Substitutions in a minibinder designed against FliT

The target is the flagellar protein FliT from Thiomicrospira, with this sequence, which may be one domain of it: MIKPKVSEQLKLIAHSQQMLVCAQQQRWDELRRLEDQFQPMLEGFFLNVDLPEQQGRALSAQLLEQNEQIQTLIKQEQTRILALQNAEGRNIKAMQQYLETPQK

The starting design is a 91-residue minibinder: MDVYKLIFKLVRAARKILGKLDPKQQKLIADIINDANKTFLGLRAGKMPYSEAEKFAKDALEIVKKHIGDPEAEEILEELIKKLKKKREKE

Here is the predicted structure of the unmutated complex.
């Protein structure tokens, strides 16, 4: 039988995992909605649940790791977008150079 | 008020004004909220030095003062910086 505070701890972890899945699927609108739901859960848990120090540190480390994975995916998407923009610019410059080169 | 409660207080203040901001300001505040949560979790996990948390608070204060102008958030950040500096000096 899972004790109530362990169940609430698992609920936080599960919610954070759902956020990670949404980031992996590039569902950014759903990620924002889940983040809004997660915020009061995080605050309410840590302010209202008295955890032993070691358990609190372990939970925080796990949630931090999941957050880092989410942020890495966001940064990868931003980098991918910038790379596409740079490649598009290089293609435009190559086209301009081609057009400016005398054919004869 | 301790550092953890101040961080949560900051997040509540930031979320309160989020709906009143233009899209550029909303992105800045959303980034601050994410960094605040990262700071809370990092400090709580023993994986973030107080100097890093202090840098976050100072950077966030500069952004809020320059681009947002919310006295409540500024006051919370000023108190947070003061407490983090005190913690860092004891480290």
């Amino acid at each position: 039988m899972i004790k109530p505070k362990v169940s609430e701890q698992l609920k936080l972890i599960a919610h954070s995992q759902q956020m990670l899945v949404c980031a992996q699927q590039q569902r950014w609108d759903e990620l924002r909605r889940l983040e809004d739901q997660f915020q009061p859960m995080l605050e309410g848990f840590f302010l209202n649940v008295d955890l032993p120090e070691q358990q609190g540190r372990a939970l925080s480390a796990q949630l931090l790791e999941q957050n880092e994975q989410i942020q890495t995916l966001i940064k990868q998407e931003q980098t991918r977008i910038l790379a596409l923009q740079n490649a598009e610019g290089r293609n435009i410059k190559a086209m301009q150079q081609y057009l400016e080169t005398p054919q004869k | 008020m301790d550092v953890y409660k101040l961080i949560f207080k900051l997040v509540r203040a930031a979320r309160k004004i989020l709906g009143k901001l233009d899209p550029k300001q909303q992105k800045l505040i959303a980034d601050i909220i994410n960094d605040a949560n990262k700071t809370f979790l990092g400090l709580r996990a023993g994986k973030m030095p107080y100097s890093e948390a202090e840098k976050f608070a100072k950077d966030a204060l500069e952004i809020v003062k320059k681009h947002i102008g919310d006295p409540e958030a500024e006051e919370i950040l000023e108190e947070l910086i003061k407490k983090l500096k005190k913690k860092r000096e004891k480290e």

The site is a helical surface of FliT with hydrophobic patches among polar and acidic residues. From binder helix 1, Phe8 lies against target Leu42, Glu43, Phe46 and Leu47, while Arg12 and Arg15 form salt bridges with target Glu43 and Asp36. From helix 2, Leu41 rests on target Ser60, Leu63 and Leu64, Phe40 and Arg44 meet target Phe46, and Ala45 sits against target Ser60 and Ala61.

Structures and outcomes here are computed rather than measured, and each binding change reflects how a structure prediction model scores the variant's interface. Every step modifies the working design, the best so far, and is compared with it.

Step 1, L41I/G42T, comes out far behind in the prediction. The model cannot place the variant reliably, so its contacts are unknown. Isoleucine branches closer to the backbone than leucine and may fit target Leu63 and Leu64 less well, while threonine adds bulk where binder Gly42 only grazes Leu64. Either could be responsible.

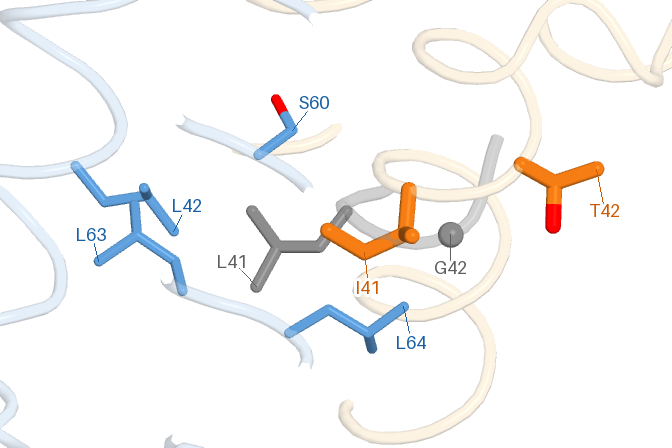
L41I/G42T is overlaid on the earlier pose, with old side chains gray, new ones orange, and target Leu42, Ser60, Leu63 and Leu64 blue. These views use one predicted model apiece and draw its polar contacts as dashes; the text follows the consensus of the predictions, so the two can differ.

Step 2, F8L/L41K, is a far poorer predicted binder, again without a dependable pose. Leucine offers less surface than the binder's Phe8 ring, and lysine brings a charge toward target Leu63 and Leu64. Both hydrophobic patches plausibly suffer.

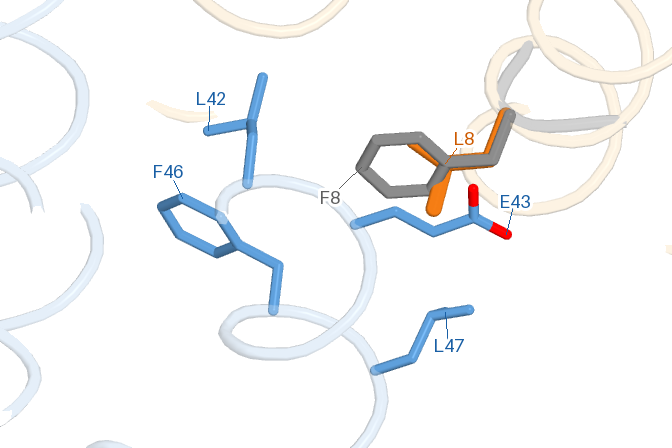
F8L is overlaid on the earlier pose beside target Leu42, Glu43, Phe46 and Leu47.

In step 3, R15A/R44K underperforms badly in silico, and its placement is uncertain. Alanine cannot reproduce binder Arg15's salt bridge to target Asp36 and has little reach toward Gln39. Lysine keeps the charge at position 44, making it chemically the milder substitution, but the effects cannot be separated.

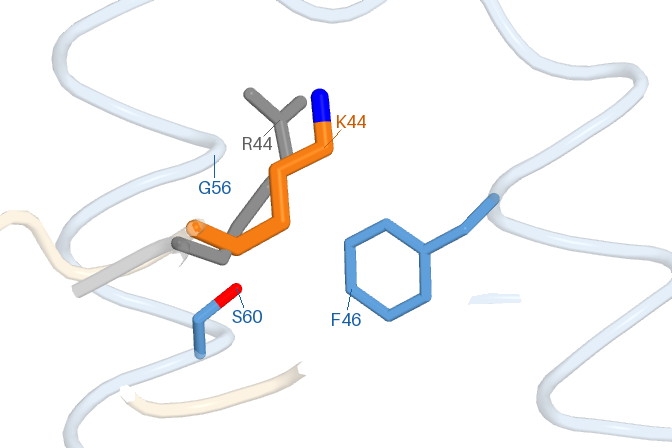
R44K is shown with target Phe46, Gly56 and Ser60.

Step 4, R12K/R44K, is inferior by the score. Binder Lys12 keeps the salt bridge to target Glu43 but no longer packs against it, and Lys44 touches target Phe46 without Ser60. Preserving charge does not guarantee preserving fit.

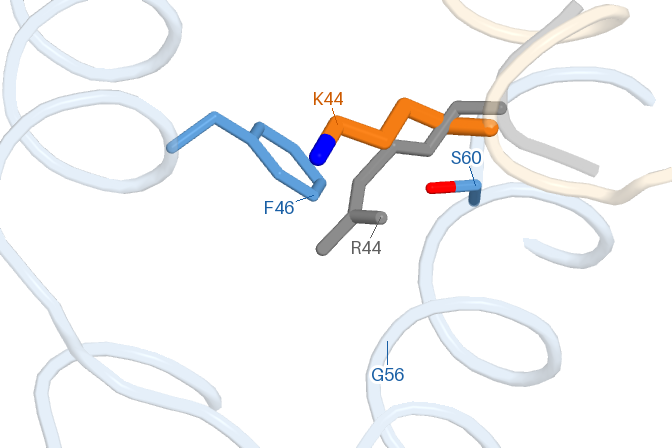
R44K appears beside target Phe46, Gly56 and Ser60.

Step 5, F8Y/R44K, falls far behind in the prediction. Binder Tyr8 holds only target Glu43, giving up Leu42, Phe46 and Leu47, which suggests that its hydroxyl is poorly accommodated in this nonpolar patch. Binder Lys44 again misses target Ser60, and binder Lys38 loses a salt bridge to target Glu68.

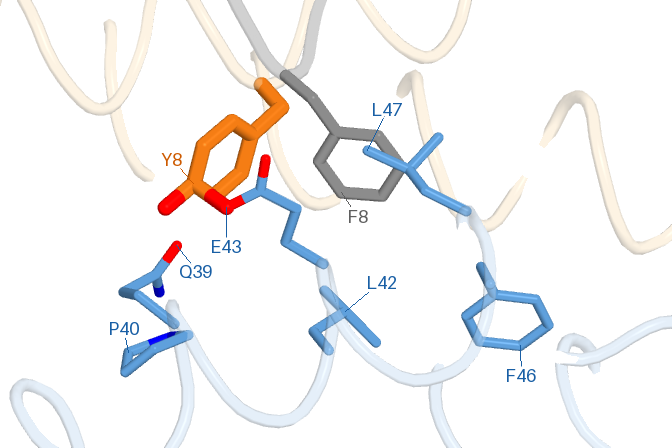
F8Y is shown among target residues including Leu42, Glu43, Phe46 and Leu47.

In step 6, R12D/F40Y gives a poorer predicted binder. Binder Asp12 has no stable contact, as might be expected when a negative charge replaces the partner of target Glu43. Binder Tyr40 reaches target Leu42 as well as Phe46, but the pose shifts, and binder Phe8 comes away from target Phe46 and Leu47.

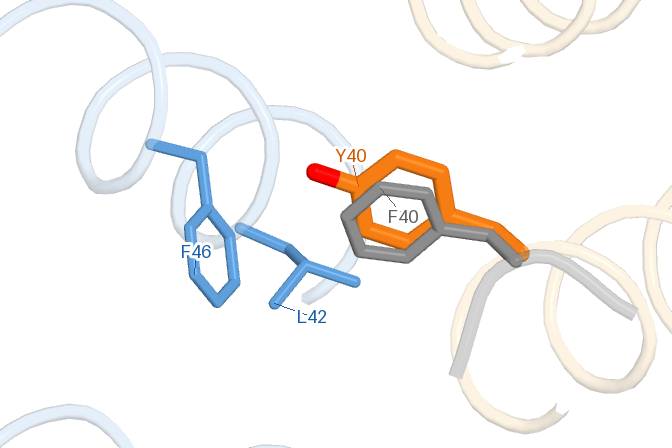
F40Y is shown with target Leu42 and Phe46.

Step 7, P49S/E52K, comes out ahead in the prediction and becomes the working design. Neither position, in a binder loop and helix 3 respectively, has a steady target contact before or after. Elsewhere, binder Asn34 gains a hydrogen bond to target Asn67, and binder Lys38 settles against target Leu64. Removing a proline or reversing a charge might adjust how helix 2 sits, but the contacts do not reveal the cause.

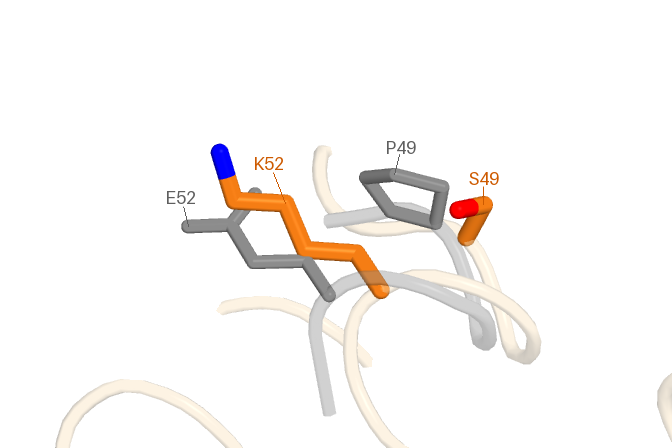
P49S/E52K is shown with no target residue near enough to draw.

Step 8, N34S/F40V, is about level by the score and is not kept. Binder Ser34 loses the hydrogen bonds to target Asn67 and Gln71, only brushing the latter, while binder Val40 still touches target Phe46. Either those bonds contribute little or the valine offsets their loss.

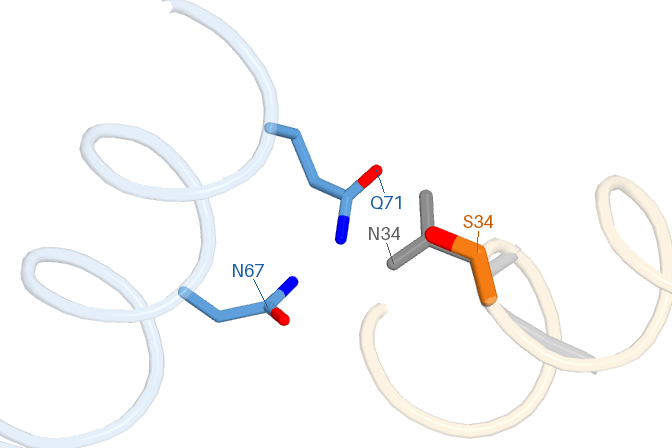
N34S is shown with target Asn67 and Gln71.

Step 9, R15M/R44K, is far inferior by the score. Binder Met15 lies against target Asp36 and Gln39 but cannot form a salt bridge. Binder Lys44 retains target Phe46 and Ser60, so the missing charge at position 15 is the likelier explanation, although binder Lys47 also loses contact with target Ala61.

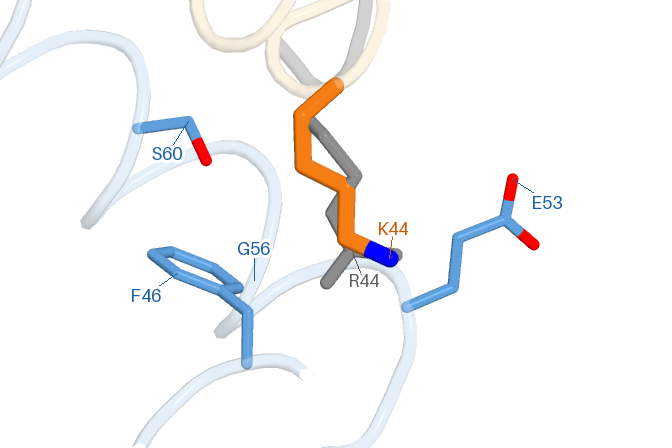
R44K is shown with target Phe46, Glu53, Gly56 and Ser60.

In step 10, R15M/A36G underperforms by a wide margin in silico. Binder Met15 touches target Gln39, and the bridge to Asp36 is again absent. Binder position 36 makes no lasting target contact, though glycine could destabilize helix 2. Repeated losses with different accompanying substitutions suggest that Arg15 matters.

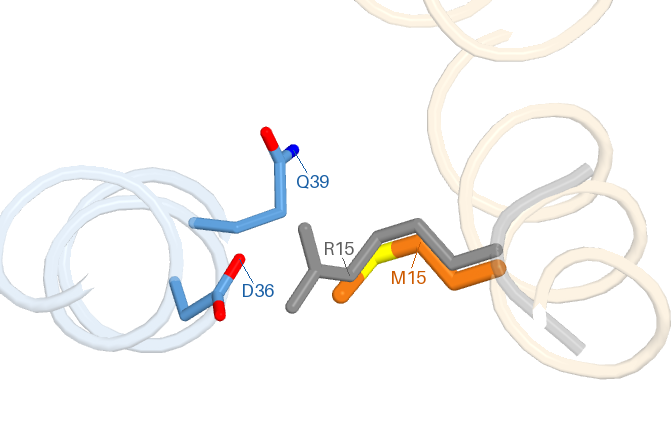
R15M is shown with target Asp36 and Gln39.

Step 11, F40V/R44K, is superior by the score, and both substitutions join P49S/E52K in the working design. Binder Val40 keeps the contact with target Phe46, and binder Lys44 now lies along target Gly56 as well as Phe46 and Ser60. The smaller residue at 40 may let the lysine, one helical turn away, settle more closely, though neither is tested alone. The earlier losses involving R44K may therefore owe more to its partners: a substitution cannot be judged simply by the pairs it appears in.

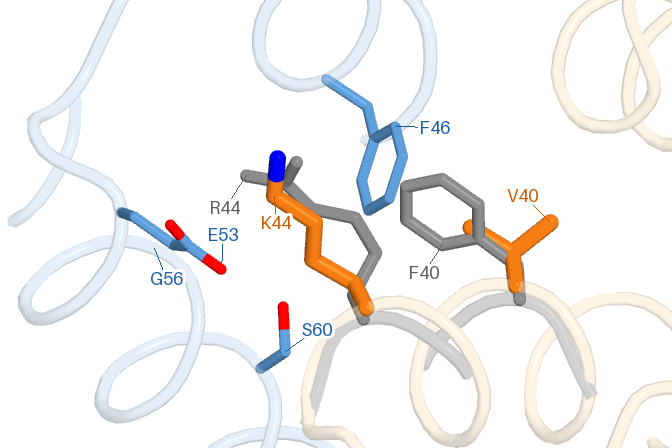
F40V/R44K is shown with target Phe46, Glu53, Gly56 and Ser60.

Step 12, Y4P/A45F, yields a much poorer predicted binder. In the working design, Ala45 sits against target Ser60 and Ala61 and makes a backbone hydrogen bond to target Arg57. Phe45 instead meets target Gly56 and Ser60 and lacks that bond, while binder Leu41 loses Ser60 and binder Phe8 loses target Leu42. The ring may be too bulky here. Binder Pro4 touches target Phe46 but could also disturb helix 1.

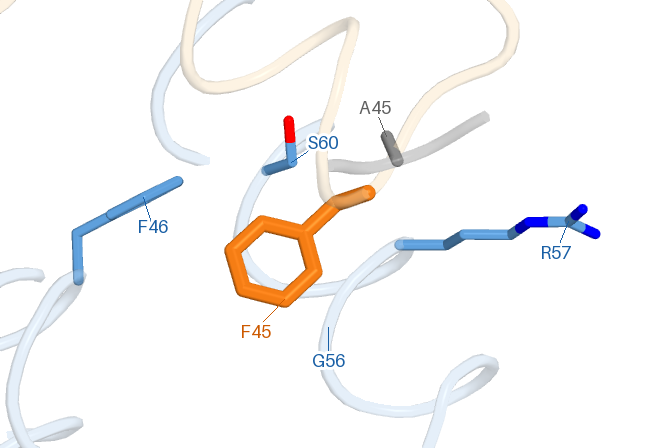
A45F is shown with target Phe46, Gly56, Arg57 and Ser60, the old binder overlaid on the new pose.

In step 13, V40M/A45R lands far behind in the prediction. Binder Met40 adds contact with target Leu42, and Arg45 keeps the backbone bond to target Arg57. However, Arg45 leaves target Ser60, and binder Lys44 loses both Gly56 and Ser60. The longer side chains may hold this end of helix 2 away from the surface.

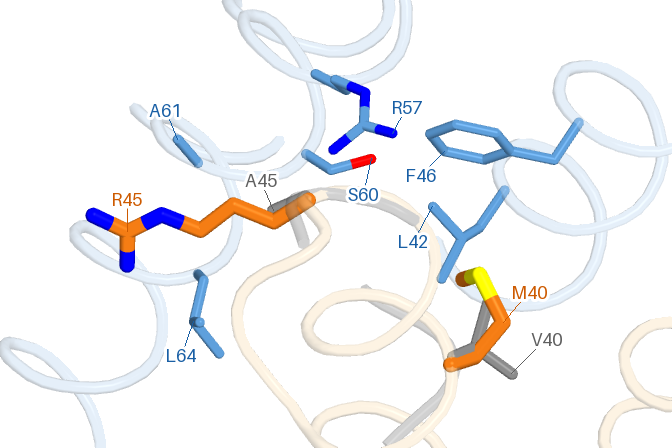
V40M/A45R is shown with target Leu42, Phe46, Arg57, Ser60, Ala61 and Leu64.

Step 14, V40Q/A45S, strongly underperforms in silico. Both residues keep their packing partners, but binder Ser45 lacks the backbone bond to target Arg57. That modest difference hardly explains so large a drop. Partly burying polar groups without good hydrogen-bonding partners may add a cost.

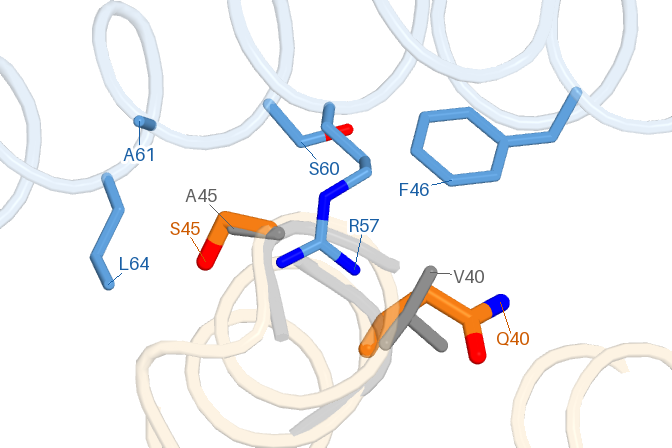
V40Q/A45S is shown with target Phe46, Arg57, Ser60, Ala61 and Leu64.

Step 15, F8E/K27P, proves far inferior by the score, and the model finds no convincing arrangement. Glutamate puts a negative charge where binder Phe8 meets hydrophobic target residues and acidic Glu43. Binder Lys27 only skims target Gln78, but proline there could distort helix 2.

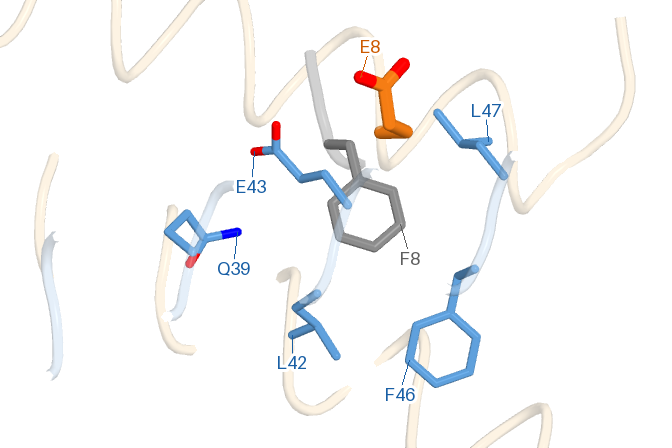
F8E is shown with target Gln39, Leu42, Glu43, Phe46 and Leu47.

In step 16, K44H/A45E comes out behind in the prediction. Binder His44 gains hydrogen bonds to target Ser60 and the Gly56 backbone. Binder Glu45 rests on target Ala61 and Leu64, giving up Ser60 and the bond to Arg57. The new hydrogen bonds apparently do not make up for what the pair disturbs.

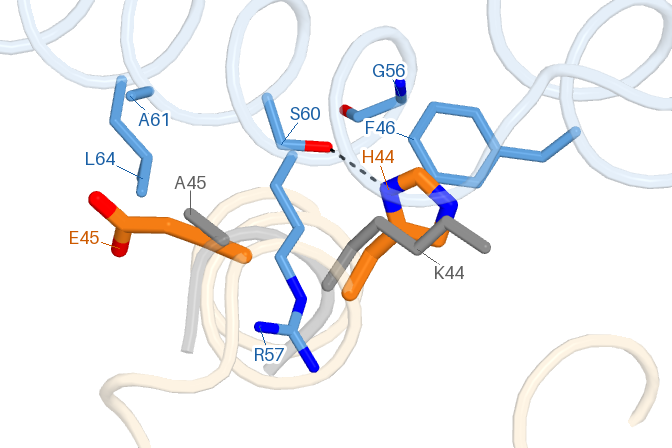
K44H/A45E is shown with target Phe46, Gly56, Arg57, Ser60, Ala61 and Leu64.

Step 17, I33M/A45T, is a far poorer predicted binder. Binder Met33 loses isoleucine's faint contact with target Gln39. Binder Thr45 still touches target Ser60 and Ala61 but, like serine, lacks the bond to Arg57. Every replacement of Ala45 accompanies a loss, which suggests a tight preference, though each comes with another substitution.

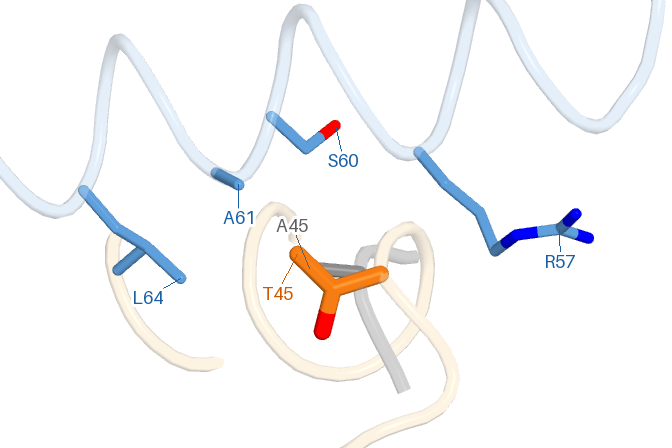
A45T is shown with target Arg57, Ser60, Ala61 and Leu64.

Step 18, K27L/E91Q, performs about the same in silico and is not carried forward. Binder Leu27 only grazes target Gln78, as the lysine does, and binder position 91 has no steady contact in either form. Little change is consistent with such peripheral positions.

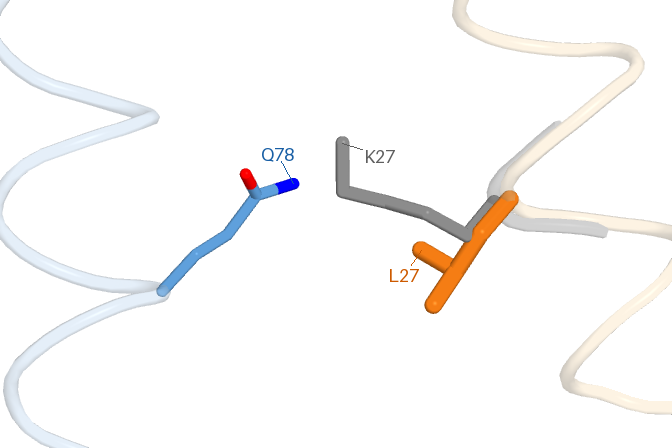
K27L is shown with target Gln78.

The best design overall carries F40V/R44K/P49S/E52K and is a far better predicted binder than the start, with a confidently modelled interface: MDVYKLIFKLVRAARKILGKLDPKQQKLIADIINDANKTVLGLKAGKMSYSKAEKFAKDALEIVKKHIGDPEAEEILEELIKKLKKKREKE

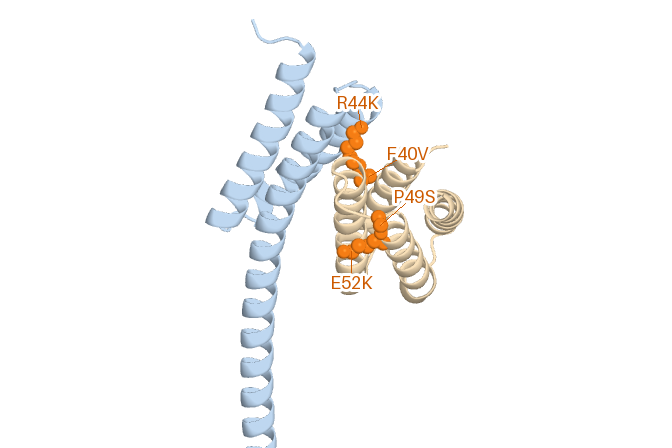
The whole final complex shows the target in pale blue and the binder in pale orange, with the F40V/R44K/P49S/E52K side chains as orange spheres.

Against this target, the predictions favor hydrophobic anchors with charged support beside them. On binder helix 1, that means phenylalanine at 8 against target Leu42, Phe46 and Leu47, and arginines at 12 and 15 for target Glu43 and Asp36. On helix 2, they favor leucine at 41 against target Leu63 and Leu64, valine at 40 together with lysine at 44 around target Phe46, and a small, nonpolar alanine at 45 beside target Arg57, Ser60 and Ala61. Binder Asn34 and Asn37 supply hydrogen bonds, though the former may be dispensable and the latter is untested. Away from the interface, Ser49 and Lys52 are favored as a pair.

Because the substitutions come in pairs, these preferences remain inferences. With that caution, the predictions argue against polar or charged groups at binder positions 8 and 41, loss of positive charge at 12 or 15, anything larger or more polar than alanine at 45, and new prolines or glycines within the helices.